# Fitting a helical minibinder to immunity protein 7

The site on immunity protein 7, from a Streptosporangiales polymorphic toxin system, poses a mixed chemical problem. Its strands and a neighboring helix display aromatic and aliphatic side chains among charged ones, so a binder must cover nonpolar surface without stranding charges away from water.

Target sequence: MGIWVYIRGWLEFSGQREEAERIIRQGEIQGWTFPSGGWLDAACYARAVREHEVHEVLEQVRQIAMLPAIDEDDDRVCGLFLAFHEVHGQTEWQVRDGELIVGPAPPRYDYLRR

Starting minibinder, 75 residues: PSLLERFASKADVILSALAKGNPEALRIVREVVREVRKARSAEDAKRRAASKLGPHKDSFEILYEEYLRKVRRAQ

Here is the predicted structure of the unmutated complex.
């Protein structure tokens, strides 16, 4: 049938969670969970998507990555995603400093493919 | 909870999400979290976690650098 990409990752917020949730709801992309606990300011992602859907997830994550700092220390959203392409191997998406940086995933993440 | 315990709990949640569906990876995450909870300091936590993480090192280092930044600001 088609090619699958298994995406797993996390984001840590410093006050941006509410706006990130709004972006996620508006995009209607499935796969997000928000761990409970008032002190835990994070979101986790896990979903298998079709190859042609990967860019939608990537763009949503980029929108969240670009969210401005809202605290006095200028903390931005940070995180890490691994995208396991059934054929072409793994890519890593680093979220830091207002950017989403895509590159090849080091082989040390291979144990997470399953 | 202390800053160290908050870090351990974040590591537990995040690394478990990355290891979902992989029993060996989940076992490593449990061991890392157990060791971090024994730590007396941020540096001790980093040393203990590094001894167990192996292939998970980069994800832990991202979380650990964020923890250190928050600790340094609190001083």
């Amino acid at each position: 049938m088609g090619i699958w990409v298994y995406i797993r990752g996390w984001l840590e917020f410093s006050g941006q969670r509410e706006e990130a949730e709004r972006i996620i709801r508006q995009g209607e992309i499935q796969g997000w969970t928000f761990p409970s606990g008032g002190w835990l300011d994070a979101a986790c992602y896990a979903r298998a998507v079709r190859e042609h859907e990967v860019h939608e997830v990537l763009e949503q994550v980029r929108q969240i990555a670009m969210l401005p700092a809202i605290d006095e220390d200028d903390d931005r959203v940070c995180g890490l995603f691994l995208a396991f392409h059934e054929v072409h191997g793994q890519t890593e998406w680093q979220v830091r400093d207002g950017e989403l940086i895509v590159g090849p995933a080091p082989p040390r993440y291979d144990y997470l493919r399953r | 909870p202390s800053l160290l315990e908050r870090f351990a709990s974040k590591a537990d949640v995040i690394l478990s999400a990355l290891a979902k569906g992989n029993p060996e990876a989940l076992r490593i995450v449990r061991e890392v979290v157990r060791e971090v909870r024994k730590a007396r300091s941020a540096e001790d936590a980093k040393r203990r976690a590094a001894s167990k993480l192996g292939p998970h090192k980069d994800s832990f280092e991202i979380l650990y650098e964020e923890y250190l930044r928050k600790v340094r600001r609190a001083q």

Every structure and binding effect described here is predicted by computation, not measured. Each mutant is compared with the parent, the best design up to that point. Mutated residues always belong to the binder, and their contact partners to the target.

## A19K

Ala19 sits in helix 1, with unknown contacts because the starting design cannot be placed reliably on the target. With lysine there, the mutant ranks lower. Its placement is also uncertain, so no contact explains the loss.

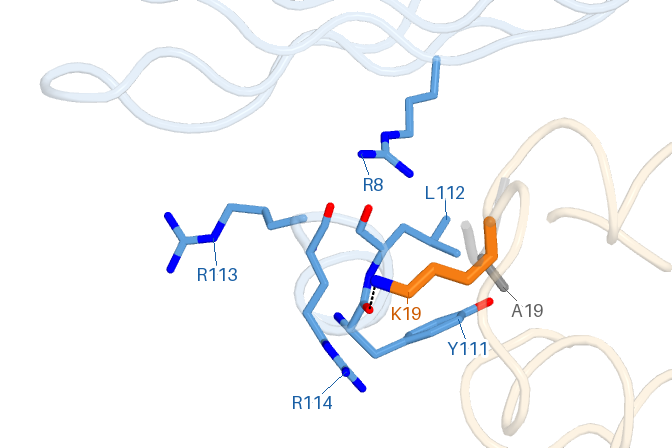
A19K, with the old side chain gray, the new one orange, and target residues including Arg8, Tyr111 and Leu112 blue. In every panel, a dashed line is a polar contact in that particular model; a bond that most other predictions lack is treated as absent in the text.

## A17F

Ala17, also in helix 1, likewise has no assignable partners. Phenylalanine makes a better predicted binder, and this mutant becomes the parent. The complex is now well defined, with the ring against target Cys44, Tyr45 and Ala46. It probably anchors the helix by covering strand surface that a methyl group cannot reach.

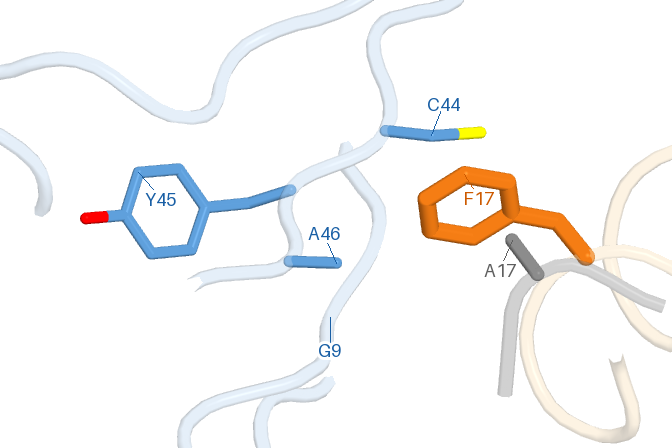
A17F beside target Gly9, Cys44, Tyr45 and Ala46.

## K10G

Lys10 in helix 1 lies against target Leu40 and forms a salt bridge with Glu12. Glycine is predicted to be strongly deleterious. The binder loses its defined placement, plausibly because glycine removes the charge pair and also loosens the helix.

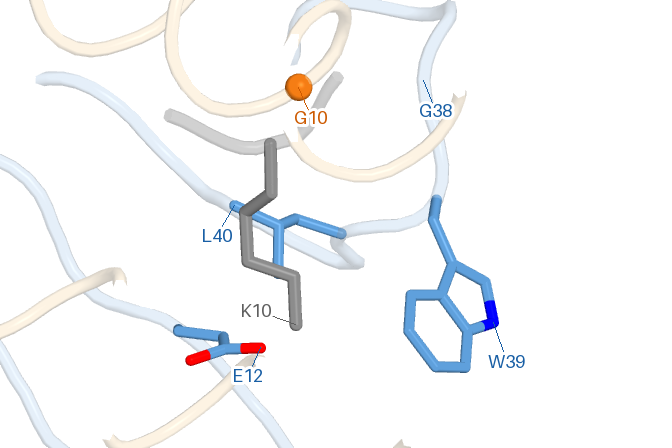
K10G near target Glu12, Trp39 and Leu40.

## L63Y

In helix 4, Leu63 rests on target Trp10. The tyrosine mutant ranks far lower and can no longer be positioned with confidence. The space beside the indole may be unable to accommodate a rigid ring with a polar tip.

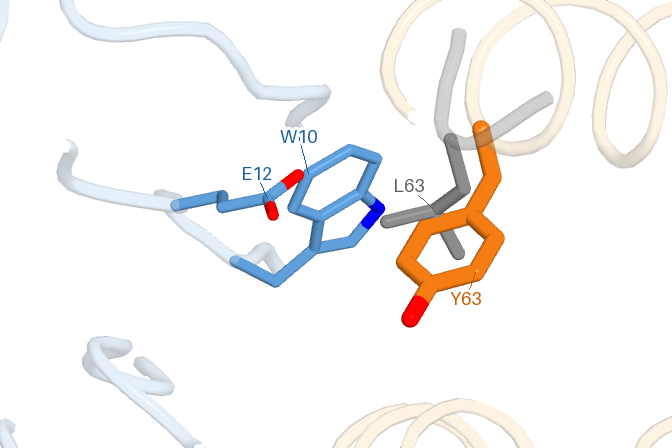
L63Y laid onto the parent's pose, with target Trp10 and Glu12.

## S9E

Ser9 in helix 1 touches target Trp39. Glutamate is predicted to be neutral, and the parent keeps serine. The new side chain meets the same tryptophan, which suggests a tolerant position where the charge can stay solvated.

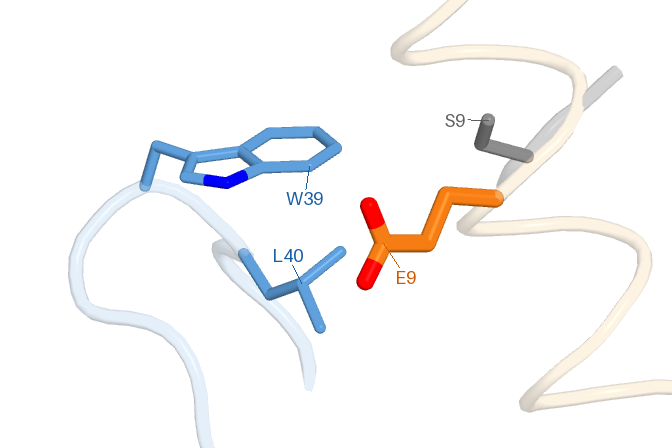
S9E next to target Trp39 and Leu40.

## E66K

Glu66 in helix 4 contacts target Cys78 and sits close to the similarly charged Asp75. With lysine, predicted affinity is much higher, and the mutation is carried forward.

Lys66 lies against target Asp75, forms a salt bridge with Glu12, and hydrogen-bonds to Ser14 and the backbones of Glu12 and Arg76. Elsewhere, binder Phe17 gains contact with Arg8, Asp58 with Glu92, and Ile62 with Gln94. Turning repulsion into attraction likely lets the whole helix settle against the target.

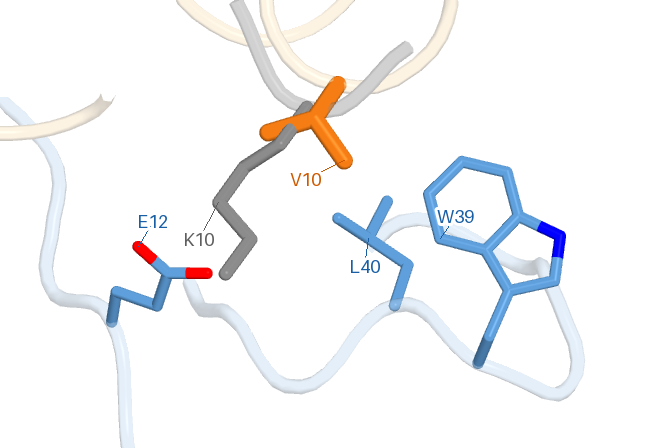
E66K among target Glu12, Ser14, Asp75, Arg76 and Cys78.

## V32I

Val32 in helix 2 makes no persistent contact with the target. Isoleucine is predicted to be harmful. It also stays off the interface, but binder Asp58 and Ile62 lose their contacts with Glu92 and Gln94. The extra carbon may disturb the binder's own packing and shift helix 4.

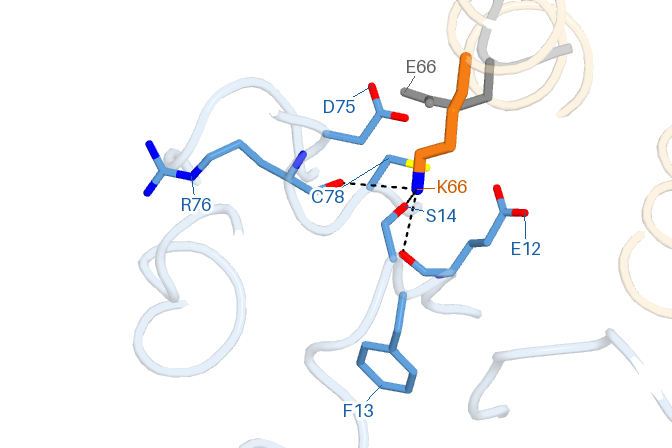
V32I, with no target residue near enough to draw.

## L18M

Leu18 in helix 1 touches target Arg8 and Trp10, and its backbone hydrogen-bonds to Arg8. The methionine mutant ranks higher and takes over as parent. Met18 keeps those interactions and adds Gly9 and Leu82, probably because a longer, unbranched chain can follow the surface of the strands.

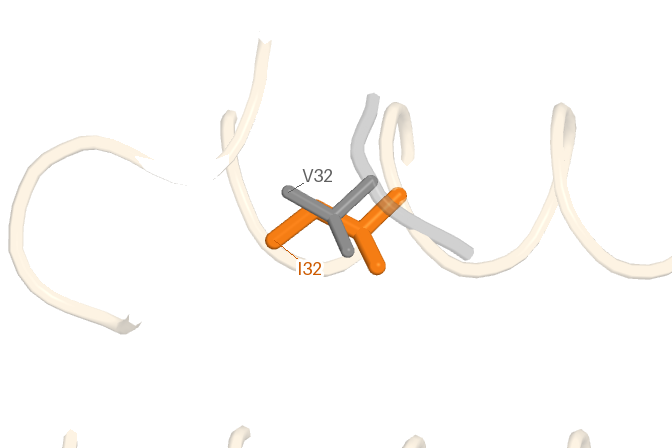
L18M against target Arg8, Gly9, Trp10, Leu80 and Leu82.

## S59W

Ser59 in helix 4 sits against target Trp10 and hydrogen-bonds to it. Tryptophan gives a much poorer predicted binder. The ring touches Trp10, Leu80 and Tyr109, but the hydrogen bond is gone, and binder Asn22 and Pro55 lose their packing against Tyr111. Its bulk seems to pry the neighboring interface apart.

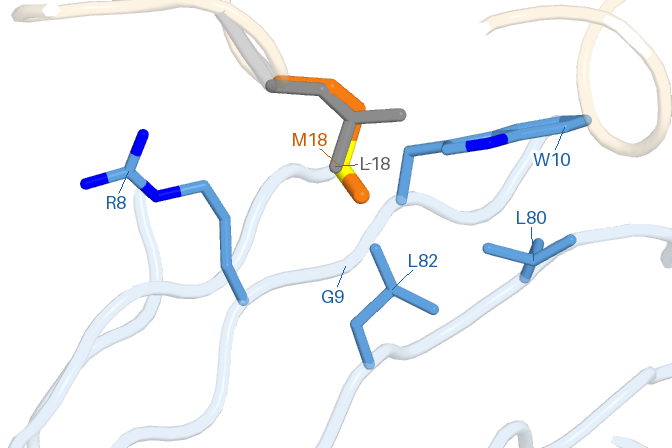
S59W with target Trp10, Leu80, Tyr109, Tyr111 and Leu112.

## A19V

In the current parent, Ala19 only grazes target Arg8 and Leu112. Predicted affinity is far lower with valine, which brushes Arg8 alone. Binder Asn22 loses its hydrogen bond to the Tyr111 backbone, and Pro55 leaves Leu112. Since lysine also ranks below alanine, this position may have room only for a small side chain.

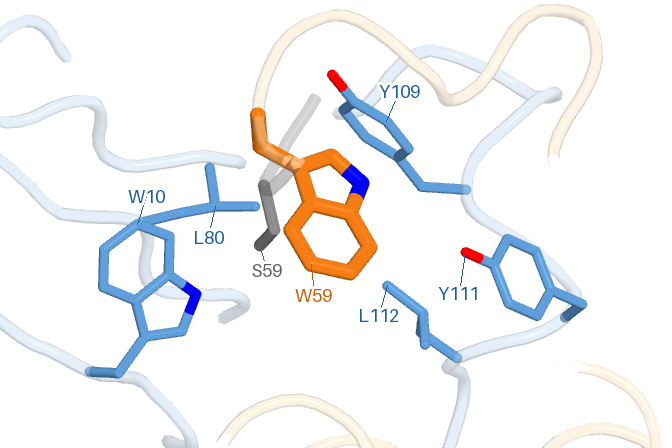
A19V near target Arg8 and Leu112.

## M18F

Met18 spans target Arg8, Gly9, Trp10 and Leu82. Phenylalanine is predicted to be deleterious, even though it keeps these partners and adds Leu80 and Leu112. Binder Phe17 loses Arg8, and other contacts shift in both directions. Methionine may outrank both leucine and phenylalanine because it combines reach with flexibility.

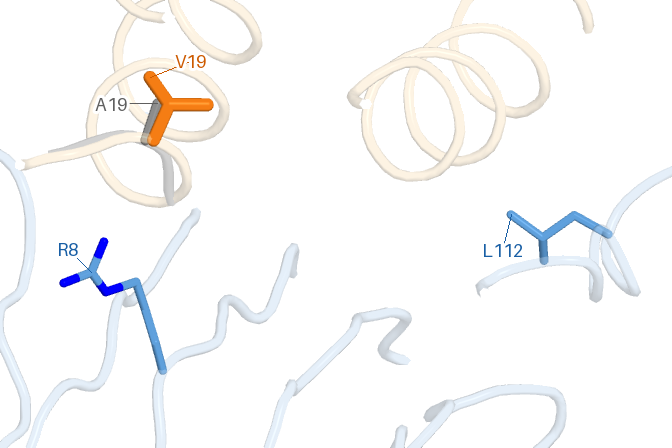
M18F amid target Arg8, Trp10, Leu80, Leu82 and Leu112.

## V13W

Val13 in helix 1 meets target loop residues Pro35 and Leu40. The tryptophan mutant ranks lower. Its indole spreads over Thr33 to Pro35 and Ala42 to Cys44 but gives up Leu40, while binder Pro55 and Asp58 lose Leu112 and Glu92, respectively. Making room for the ring perhaps tilts the binder at the expense of distant contacts.

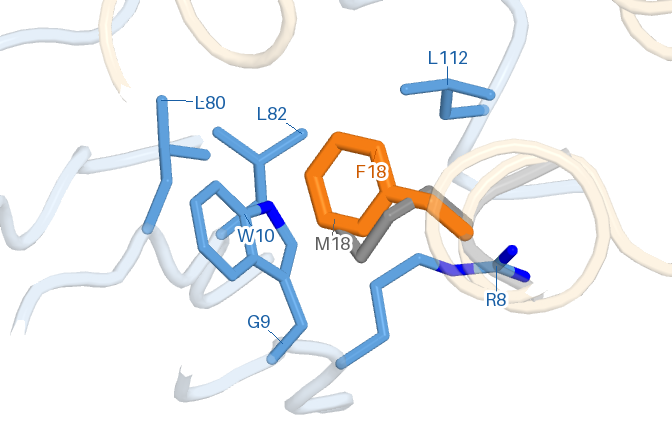
V13W beside target Thr33, Phe34, Pro35, Leu40 and Cys44.

## E61D

Glu61 in helix 4 has no lasting target partner. Shortening it to aspartate is predicted to be harmless, and the parent is unchanged. Asp61 also stays clear of the target, which probably explains the tolerance, although binder Lys66 rearranges its hydrogen bonds to the target backbone.

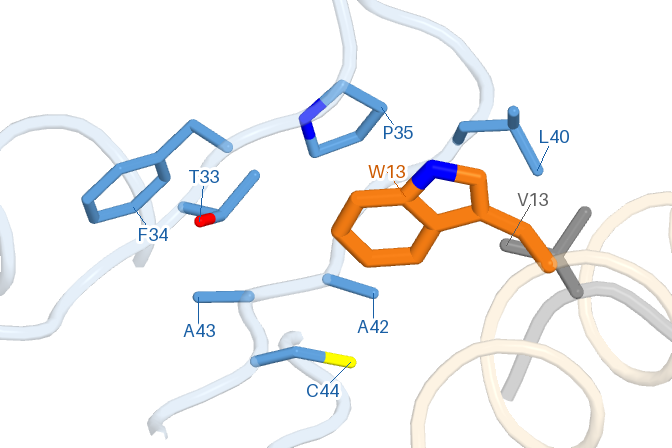
E61D, with no target residue within drawing range.

## P55S

Pro55, in the loop before helix 4, nestles against target Tyr111 and Leu112. Serine is predicted to be very harmful. It holds neither contact, and binder Asn22 loses its packing against Tyr111. Proline likely supplies both a nonpolar surface and a stiff loop to present it.

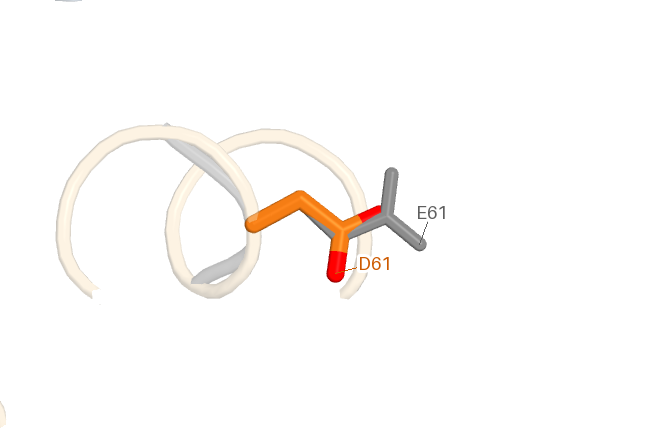
P55S, with the old binder laid onto the new pose and no target residue close enough to show.

## F17E

Phe17 covers target Arg8, Cys44, Tyr45 and Ala46. With glutamate, the design is a poorer predicted binder. Only the Cys44 contact survives, and no salt bridge to Arg8 appears. Together with the alanine result, this suggests that the patch rewards broad nonpolar coverage.

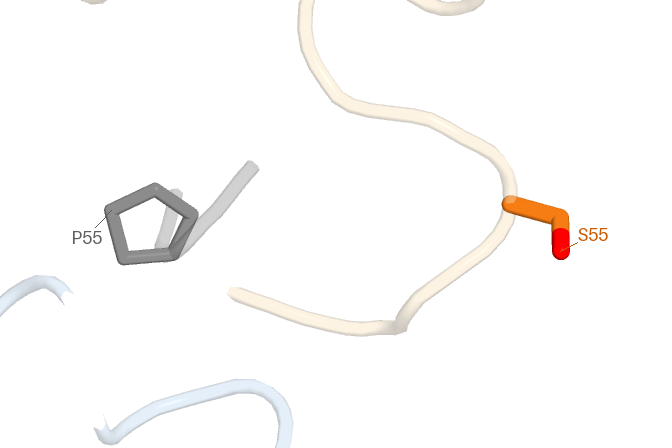
P55S, with the old binder laid onto the new pose and no target residue close enough to show.



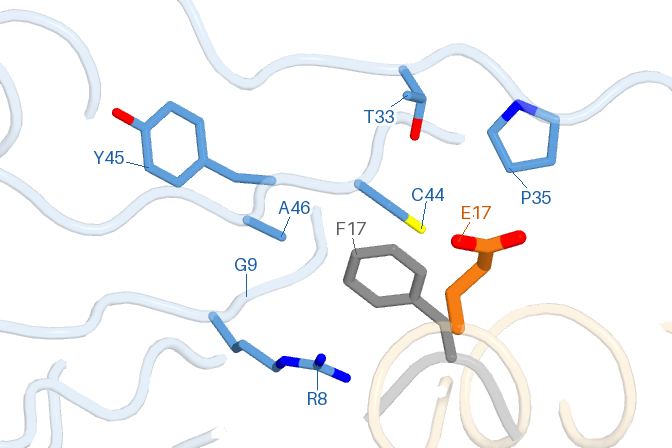
F17E facing target Arg8, Cys44, Tyr45 and Ala46.

## A25I

Ala25 in helix 2 abuts target Tyr111. The isoleucine mutant ranks much lower. Ile25 still touches the tyrosine, but binder Asn22 loses its hydrogen bond to that residue's backbone, Val13 loses Leu40, and Phe17 loses Arg8. The larger side chain probably acts as a wedge.

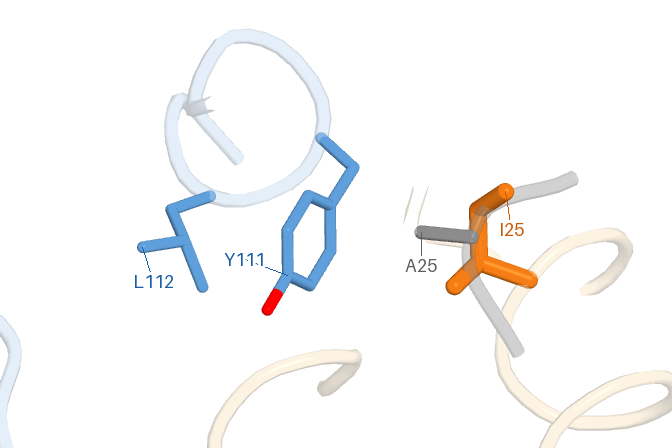
A25I against target Tyr111 and Leu112.

## The design with A17F, L18M and E66K

The best design carries these three mutations. It ranks far higher than the start and has a confidently modelled interface.

Final sequence: PSLLERFASKADVILSFMAKGNPEALRIVREVVREVRKARSAEDAKRRAASKLGPHKDSFEILYEKYLRKVRRAQ

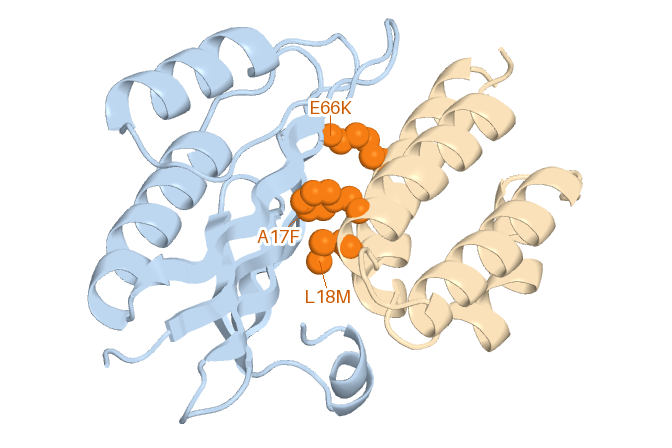
The final complex, with the target pale blue, the binder pale orange, and side chains that differ from the start as orange spheres.

## What this target wants from a binder

The predictions favor nonpolar coverage of the target's strands: an aromatic ring at binder position 17 over Cys44 to Ala46, and a flexible methionine at 18 reaching Trp10 and Leu82. Binder Ile14, Ser59, Ile62 and Leu63 also surround target Trp10, with the serine supplying a hydrogen bond.

They also favor positive charge toward the acidic edge. Binder Lys10 and Lys66 pair with target Glu12, while Arg69, Lys70 and Arg73, which are not varied here, meet the loop bearing Asp73 and Asp75. Around target Tyr111 and Leu112, the preferred binder residues are compact: Ala19, Ala25 and Pro55.

Positions 9 and 61 tolerate the mutations tried. The predictions argue against acidic residues at 17 or 66, removing Lys10 or Pro55, and extra bulk at 13, 19, 25, 32, 59 or 63. Large rings at 13, 18 and 59 touch more of the target yet rank lower, so fit appears to matter more than reach.